Antibody Fv variants against Chlamydia trachomatis uS19

The target was small ribosomal subunit protein uS19 from Chlamydia trachomatis serovar D.

Target sequence: MSRSLRKGPFVDHHLLKKVRDMNALEKKTPIKTWSRRSMITPEMIGHTFEVHNGRKFLTVFVSETMVGHKLGEFSPTRMFKSHPVKKG

Starting Fv, with VH and VL each numbered sequentially: VH: QVQLVQSGAEVKKPGSSVKVSCKASGGTYDVDLASWVRQAPGQGLEYLGWIIIDYGNTKYNEKFKGRVTITADKSTSTAYMELSSLRSEDTAVYYCARDMKGYGSEEPAMNYWGQGTMVTVSS VL: DVVMTQSPLSLPVTLGQPASISCRSSQSLLDVRGNNMLYWFQQRPGQSPRRLIYKAPNRDSGVPDRFSGSGSGTDFTLKISRVEAEDVGVYYCMQNIEDIDTFGQGTKLEIK

Computed backbone of the complex, before any changes:
């Protein structure tokens, strides 16, 4: 059996510990993170994250429907600039 | 056995500042939040604010915003509270209380209290 | 701010008799998980506060079972089934639903 079949979804252990510590203390202060690849877990529901997108931190409030997604999905690395509309 | 030891009593003049310390020793814990609570003579408990010692996050009671600063030294498990621009009505016993989650503690909210530090503000 | 109001503020009690202390909050203390974020503390004369009840009605270990907490939402009660001499002191309720805690005014329990 390869070790890849035993791997769960990735969660940065420093991030997860901070979430668990904040939950134990009943505090919901914003959590800064660079861990775009961490999966959103149920323990993260109700927390606000400041997730770095490569240029700046974007604020991400975690709701139940976001569980299973990666934090980086909600802090995009590219921002569209508005252009005059092309008619299709 | 976790013990919280606060710094000694202080007598201060109006307009000066005071800094009170609260060191935790003994026991083990995973995370630690220090709260500061004061009690004027014959009065009730008044909450000042908190710091999460492990992370440095703070929150202050708006009544004291601008006059209170809470800091910590996590290497010594010590929290500090500094109150500036002292007035006679700041005369009180200042308590630290700690939320310590860890071995032997299931509910951390203010589960440990220091002995209190008397601060007297007089001319 | 969440305002916590205790009643009575002074409570003389005969030894061996029950005592009851009311605490009312200006808003609900129920969190999203159904916990009442209401705590009770005892402060004996000359001592630091000691936690009795956490997330009412849960009693701390080492607290005698004559102490009990009840209530939900905005109305809470601390009861002592049989008051003993060592129960003299001031009792405070506290909310922890918001990041900044607030205390009730305190109830001074005395033996008459």
């Amino acid at each position: 059996m390869s070790r890849s079949l035993r791997k769960g979804p990735f969660v940065d252990h420093h991030l997860l510990k901070k979430v668990r510590d904040m939950n134990a203390l009943e505090k919901k202060t914003p959590i800064k993170t660079w861990s775009r690849r961490s999966m959103i877990t149920p323990e993260m529901i109700g927390h606000t994250f400041e997730v770095h997108n490569g240029r700046k931190f974007l604020t991400v409030f975690v709701s139940e429907t976001m569980v299973g997604h990666k934090l980086g999905e909600f802090s995009p690395t590219r921002m569209f600039k508005s252009h005059p509309v092309k008619k299709g | 056995q976790v013990q919280l030891v606060q710094s000694g009593a202080e007598v201060k003049k109006p307009g000066s500042s005071v800094k009170v310390s609260c060191k935790a020793s003994g026991g083990t814990y995973d995370v630690d939040l220090a709260s500061w609570v004061r009690q004027a003579p014959g009065q009730g408990l008044e909450y000042l604010g908190w710091i999460i010692i492990d992370y440095g996050n703070t929150k202050y009671n708006e009544k004291f915003k601008g006059r209170v600063t809470i800091t910590a030294d996590k290497s010594t498990s010590t929290a500090y509270m500094e109150l500036s621009s002292l007035r006679s009505e700041d005369t009180a016993v200042y308590y630290c209380a700690r939320d310590m989650k860890g071995y032997g503690s299931e509910e951390p909210a203010m589960n440990y209290w220091g002995q209190g530090t008397m601060v007297t503000v007089s001319s | 701010d969440v305002v916590m109001t205790q009643s009575p503020l002074s409570l003389p009690v005969t030894l061996g008799q029950p005592a009851s202390i009311s605490c009312r909050s200006s808003q609900s203390l129920l969190d999203v998980r159904g916990n009442n974020m209401l705590y009770w503390f005892q402060q004996r004369p000359g001592q630091s506060p000691r936690r009795l009840i956490y997330k009412a009605p849960n009693r701390d270990s080492g607290v005698p079972d004559r102490f009990s907490g009840s209530g939900s939402g905005t109305d809470f009660t601390l009861k002592i089934s049989r008051v003993e001499a060592e129960d003299v002191g001031v009792y405070y309720c506290m909310q922890n639903i918001e990041d900044i805690d607030t205390f009730g005014q305190g109830t001074k329990l005395e033996i008459k």

All structures and binding effects were computed, not measured, and may be mistaken.

VH L33G + VL N96D was strongly disfavored by the calculation. VH L33 had rested against target L25 and K27, while VL N96 had grazed target E26 and K27. The variant could not be placed reliably. Lost hydrophobic bulk or a new acid near target E26 could have been responsible.

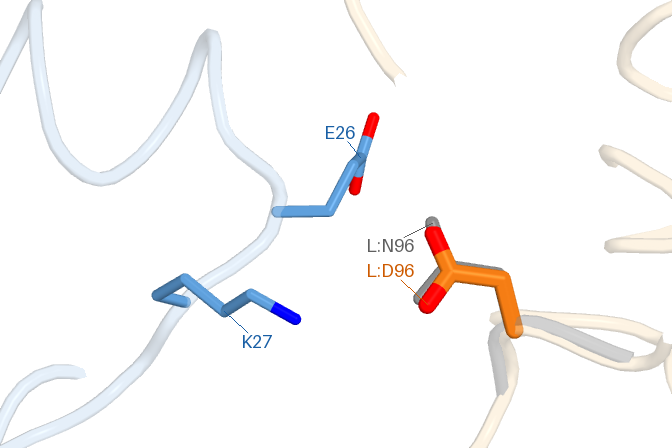
VL N96D laid onto the earlier pose, with the old side chain gray, the new one orange, and target E26 and K27 blue. Here and below, any dashes link polar atoms that lie close in one sampled model; the text follows the consensus of the predictions, so the two can differ.

With VL D99N, predicted affinity rose. The aspartate had only brushed target K27, K28 and T29. The asparagine made a backbone hydrogen bond to target K27 and bonded to the backbone of K28, and VL D101 gained a salt bridge to target K27. An amide can donate hydrogen bonds where a carboxylate cannot, which probably suited this loop. This variant became the parent sequence.

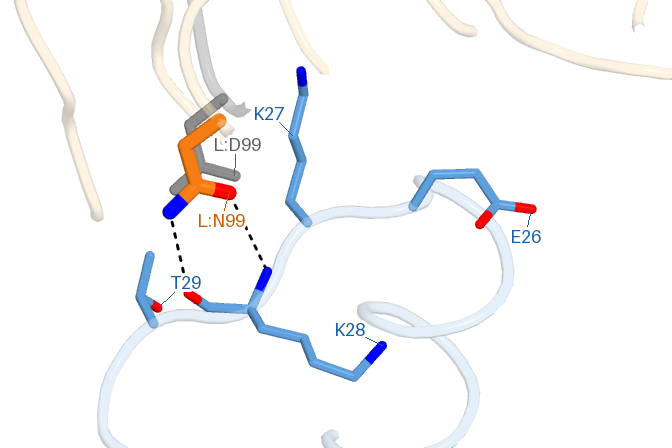
VL D99N beside target E26, K27, K28 and T29.

VL E98D left computed binding about the same. Both acids made only marginal contact with target K27, so shortening the side chain apparently mattered little. The mutation was not kept.

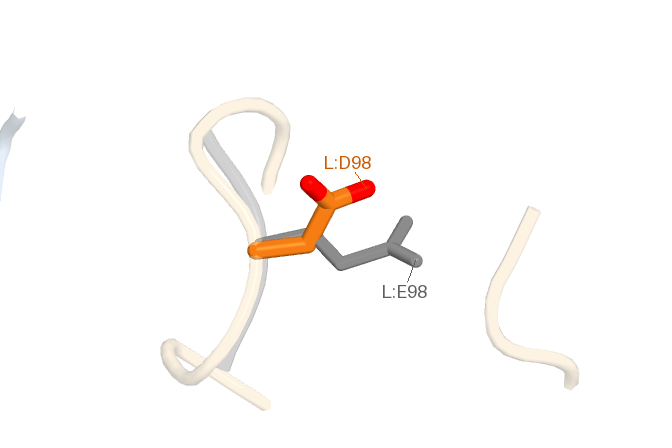
VL E98D, with no target residue close enough to draw.

Predicted affinity fell sharply with VH Y55D. The tyrosine had lain against helical target residues K18 and D21 and hydrogen-bonded to D21. Aspartate gave no dependable complex, plausibly because it removed the ring and put a negative charge beside another.

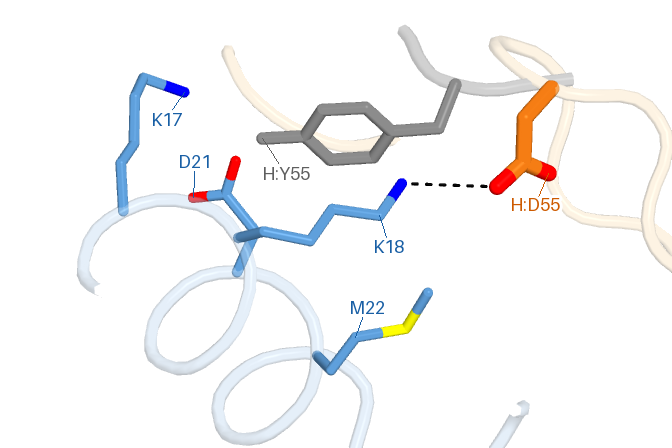
VH Y55D with target K17, K18, D21 and M22.

VL N96D alone sent computed binding far down. In the parent sequence, the asparagine hydrogen-bonded to target K27; with aspartate, the binding mode became uncertain. An acid might seem a good partner for that lysine, but neighboring target E26 may have repelled it.

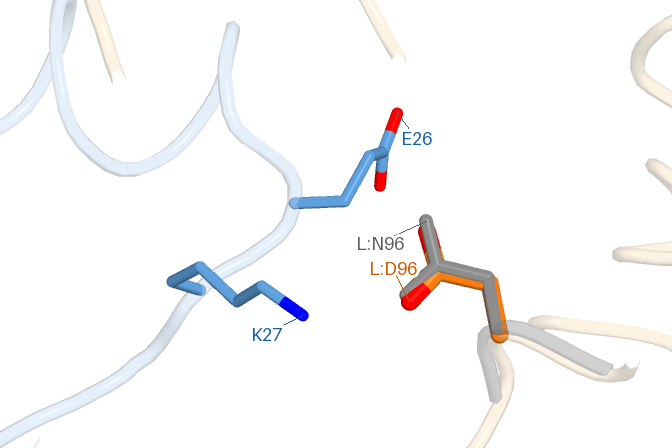
VL N96D laid onto the earlier pose, near target E26 and K27.

The calculation disfavored VH S105D + VL P57S. Neither position touched the target consistently, before or after. Elsewhere, VH N57 gained a hydrogen bond to the backbone of target P30, and VL K55 lost its salt bridge to target E26. The effect seemed indirect and could not be assigned to either mutation.

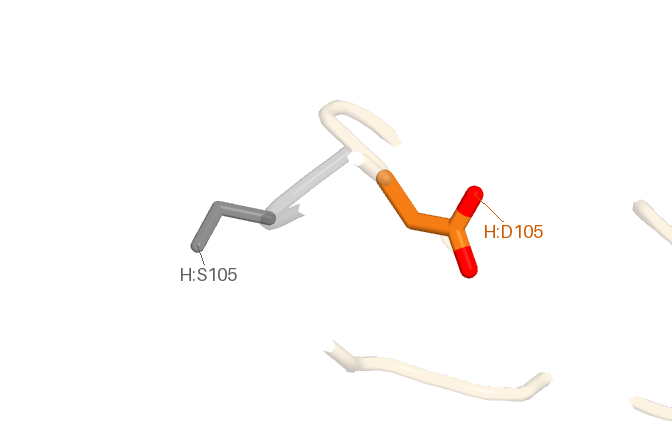
VH S105D, with the old binder laid onto the new pose and no target residue in drawing range.

Computed binding went up with VH W50Y + VH D99G. Tyrosine covered target K27 and T29 as tryptophan had, and VH position 99 stayed at the edge of target L25. VH D30 gained a salt bridge to target K17 while nearing the like-charged D21, and VH N57 bonded to the backbone of target P30. The new contacts thus lay away from the mutations, suggesting a subtle resettling. Both were carried into the parent sequence.

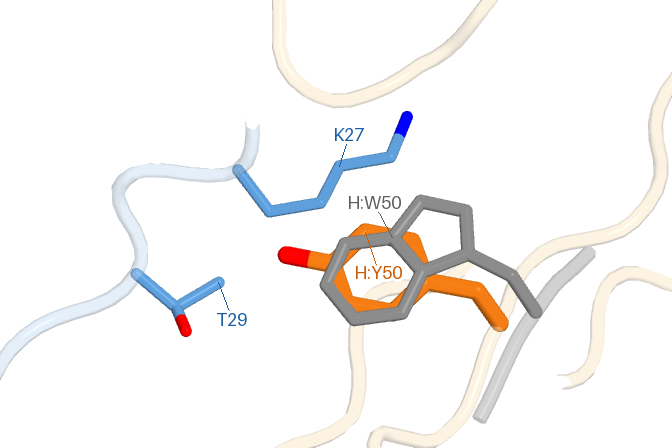
VH W50Y against target K27 and T29.

VH D30I + VH Y55K lowered predicted affinity greatly. VH D30 had paired with target K17, and VH Y55 had engaged target K18 and D21. No reliable arrangement emerged. Removing an acid and adding a lysine near two target lysines was probably unfavorable, as was losing the ring.

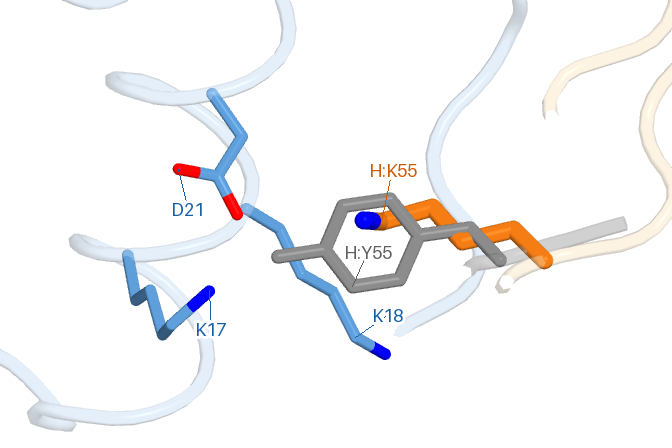
VH Y55K near target K17, K18 and D21.

The reversion VH G99D was disfavored by the calculation. The position still only skimmed target L25, but VH P108 lost its packing against that leucine, and VL K55 its packing against target E26. This isolated a benefit of glycine, which stayed; its flexibility or lack of charge may have helped CDR-H3 settle.

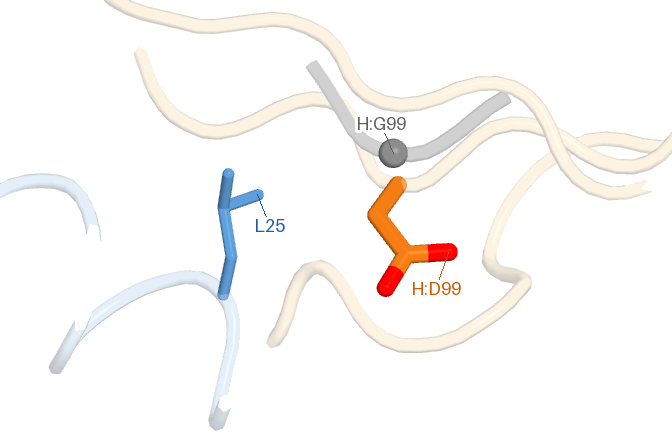
VH G99D next to target L25.

For VH I52W + VL N96Q, computed binding dropped steeply. VH I52 had nestled against target M22 and L25, but the Fv shifted and the tryptophan met target P42 and V67 instead. The glutamine lost the bond to target K27 and lay loosely by T65, while VH D30 and VH Y55 lost contacts with the helix. Either larger side chain may have been too big for the original fit.

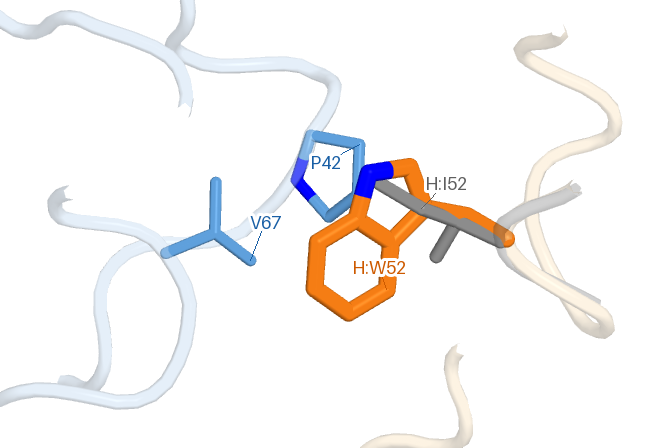
VH I52W with target P42 and V67, the old binder laid onto the new pose.

Predicted affinity fell with VL N99F. Hydrogen bonds to target K27 and K28 gave way to ring contacts with target K18, D21, M22, L25 and K27. Meanwhile, VH Y50 and VH N57 lost contacts with target T29, and VH I52 with target M22. The added packing apparently did not repay what it displaced.

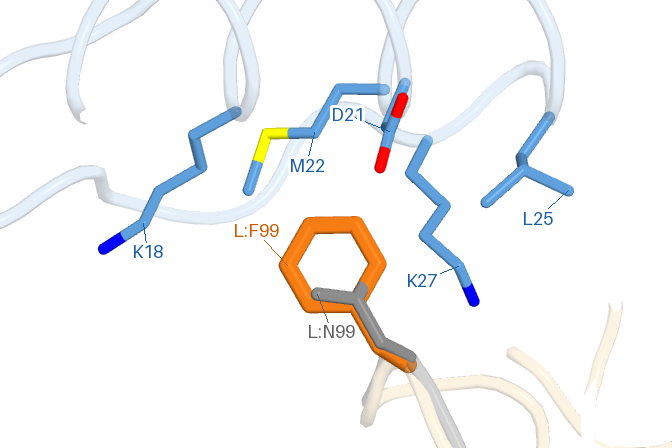
VL N99F among target K18, D21, M22, L25 and K27, the old binder laid onto the new pose.

VH D30E + VH K101R brought computed binding down. Both charges were conserved, yet glutamate lost the salt bridge to target K17, and arginine lost the one to target D21 while still touching A24. Side-chain reach and shape seemed to matter as well as charge.

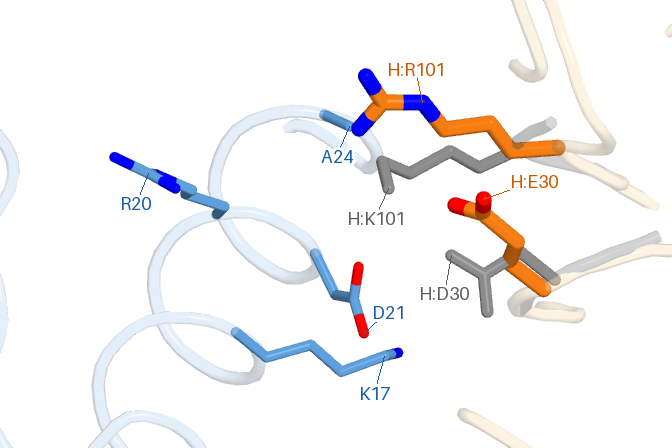
VH K101R and VH D30E with target K17, R20, D21 and A24.

The calculation heavily disfavored VH Y50K. The ring had leaned on target K27 and T29, and with lysine the Fv found no convincing placement. An aromatic face can support the hydrocarbon stem of a target lysine, whereas a second lysine probably repelled it.

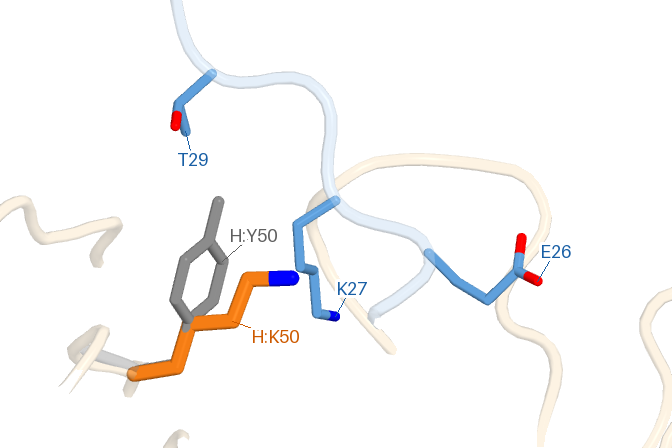
VH Y50K laid onto the earlier pose, beside target E26, K27 and T29.

VH I52Y + VH N57H caused a large fall in predicted affinity. The isoleucine had contacted target M22 and L25, and the asparagine had hydrogen-bonded to target T29 and the P30 backbone. The complex became ill-defined. Crowding by a ring at VH 52 was again plausible, though that mutation was not tested alone.

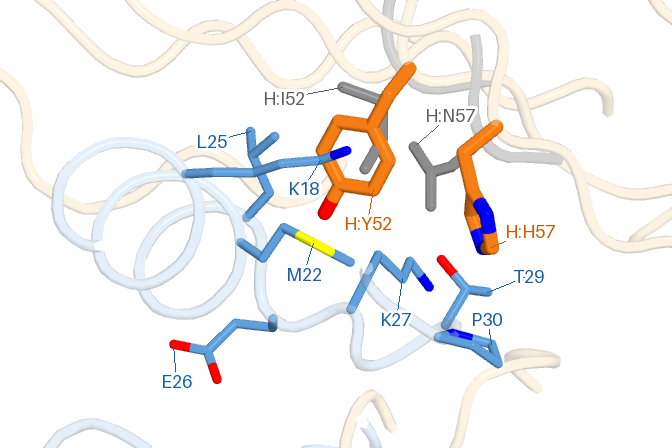
VH I52Y and VH N57H laid onto the earlier pose, with target residues including M22, L25, T29 and P30.

With VH D30E + VH L33Y + VH P108G, computed binding was essentially unchanged. Tyrosine kept the leucine's contacts with target L25 and K27. Glutamate lost the bridge to target K17, and both VH 108 and VH I52 loosened from target L25. In possible compensation, VH Y47 hydrogen-bonded to target K27, VH N57 settled against target T29, and VL V32 reached target I45. The parent sequence was retained.

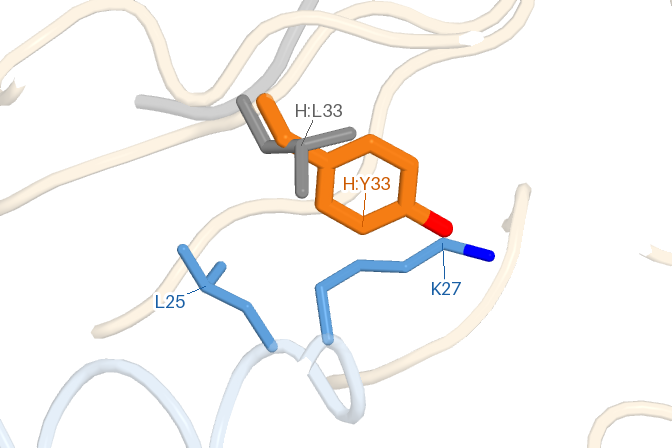
VH L33Y against target L25 and K27.

VH Y55R + VL R33H was strongly disfavored by the calculation. Histidine might have eased the repulsion between VL R33 and target K28, but no trustworthy complex resulted. As in earlier variants at VH 55, losing the tyrosine's hold on target K18 and D21 was the likelier cause.

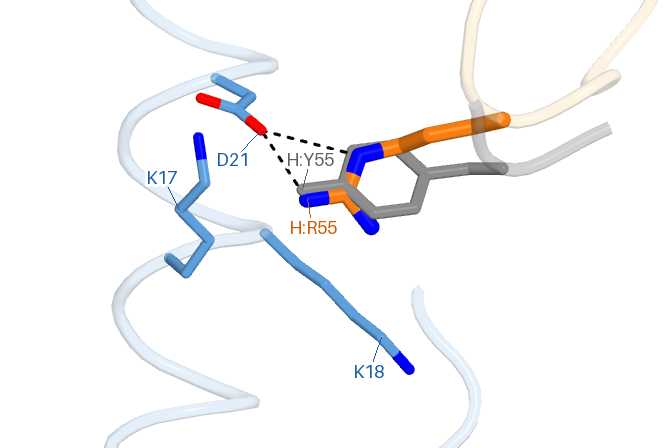
VH Y55R beside target K17, K18 and D21.

Predicted affinity rose with VH Y50W + VH M110K + VL D101V. Tryptophan kept the contacts with target K27 and T29, VH 110 remained without a stable target contact, and valine gave up the salt bridge to target K27. VL V32 now met target I45, and VL R33 hydrogen-bonded to the backbones of target P42 and E43. VL D31 no longer lay close to the like-charged target E26. These gains may have outweighed the losses, which included VH N57 with target P30 and VH P108 with target L25. No single mutation could be credited, and all three entered the parent sequence.

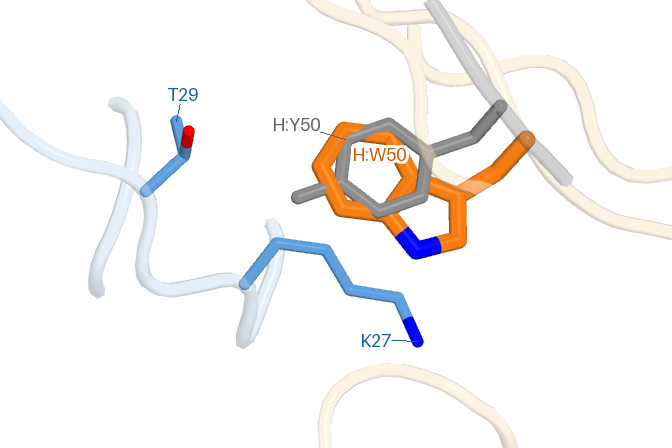
VH Y50W over target K27 and T29.

Computed binding went down sharply with VH V31Y. Valine had fitted against target D21 and L25, and tyrosine left the complex unresolved, probably because the ring was too bulky so close to the helix.

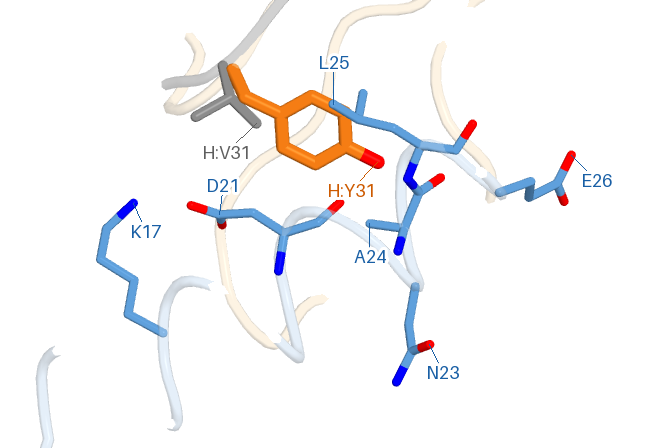
VH V31Y laid onto the earlier pose, with target residues including D21, A24 and L25.

The best design carried VH D99G + VH M110K + VL D99N + VL D101V, with VH W50 restored, and its predicted affinity was far above that of the start.

Final sequence: VH: QVQLVQSGAEVKKPGSSVKVSCKASGGTYDVDLASWVRQAPGQGLEYLGWIIIDYGNTKYNEKFKGRVTITADKSTSTAYMELSSLRSEDTAVYYCARGMKGYGSEEPAKNYWGQGTMVTVSS VL: DVVMTQSPLSLPVTLGQPASISCRSSQSLLDVRGNNMLYWFQQRPGQSPRRLIYKAPNRDSGVPDRFSGSGSGTDFTLKISRVEAEDVGVYYCMQNIENIVTFGQGTKLEIK

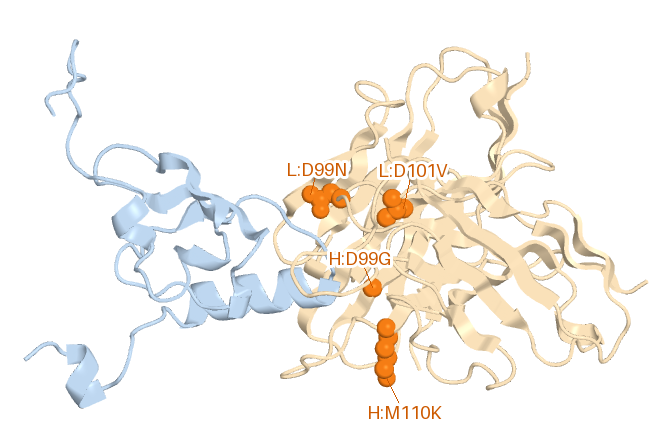
The final complex, with the target pale blue, the binder pale orange and side chains that differ from the start as orange spheres.

Along the target helix from K17 to L25, the predictions favored tyrosine at VH 55 and compact hydrophobic residues at VH 31 and probably VH 52, flanked by VH D30 and VH K101 pairing with target K17 and D21. Glycine was preferred to aspartate at VH 99. For the target loop from E26 to T29, they favored an aromatic ring at VH 50, hydrophobic bulk at VH 33 and hydrogen-bonding asparagines at VL 96 and VL 99, with VL M37, VL Y39 and VL K55 surrounding target E26. VL V32 and VL R33 extended the interface to target P42, E43 and I45. The predictions argued against charged replacements at VH 50 or VH 55, an acid at VL 96, large rings at VH 31, VL 99 and probably VH 52, and assuming that a same-charge swap preserves a salt bridge.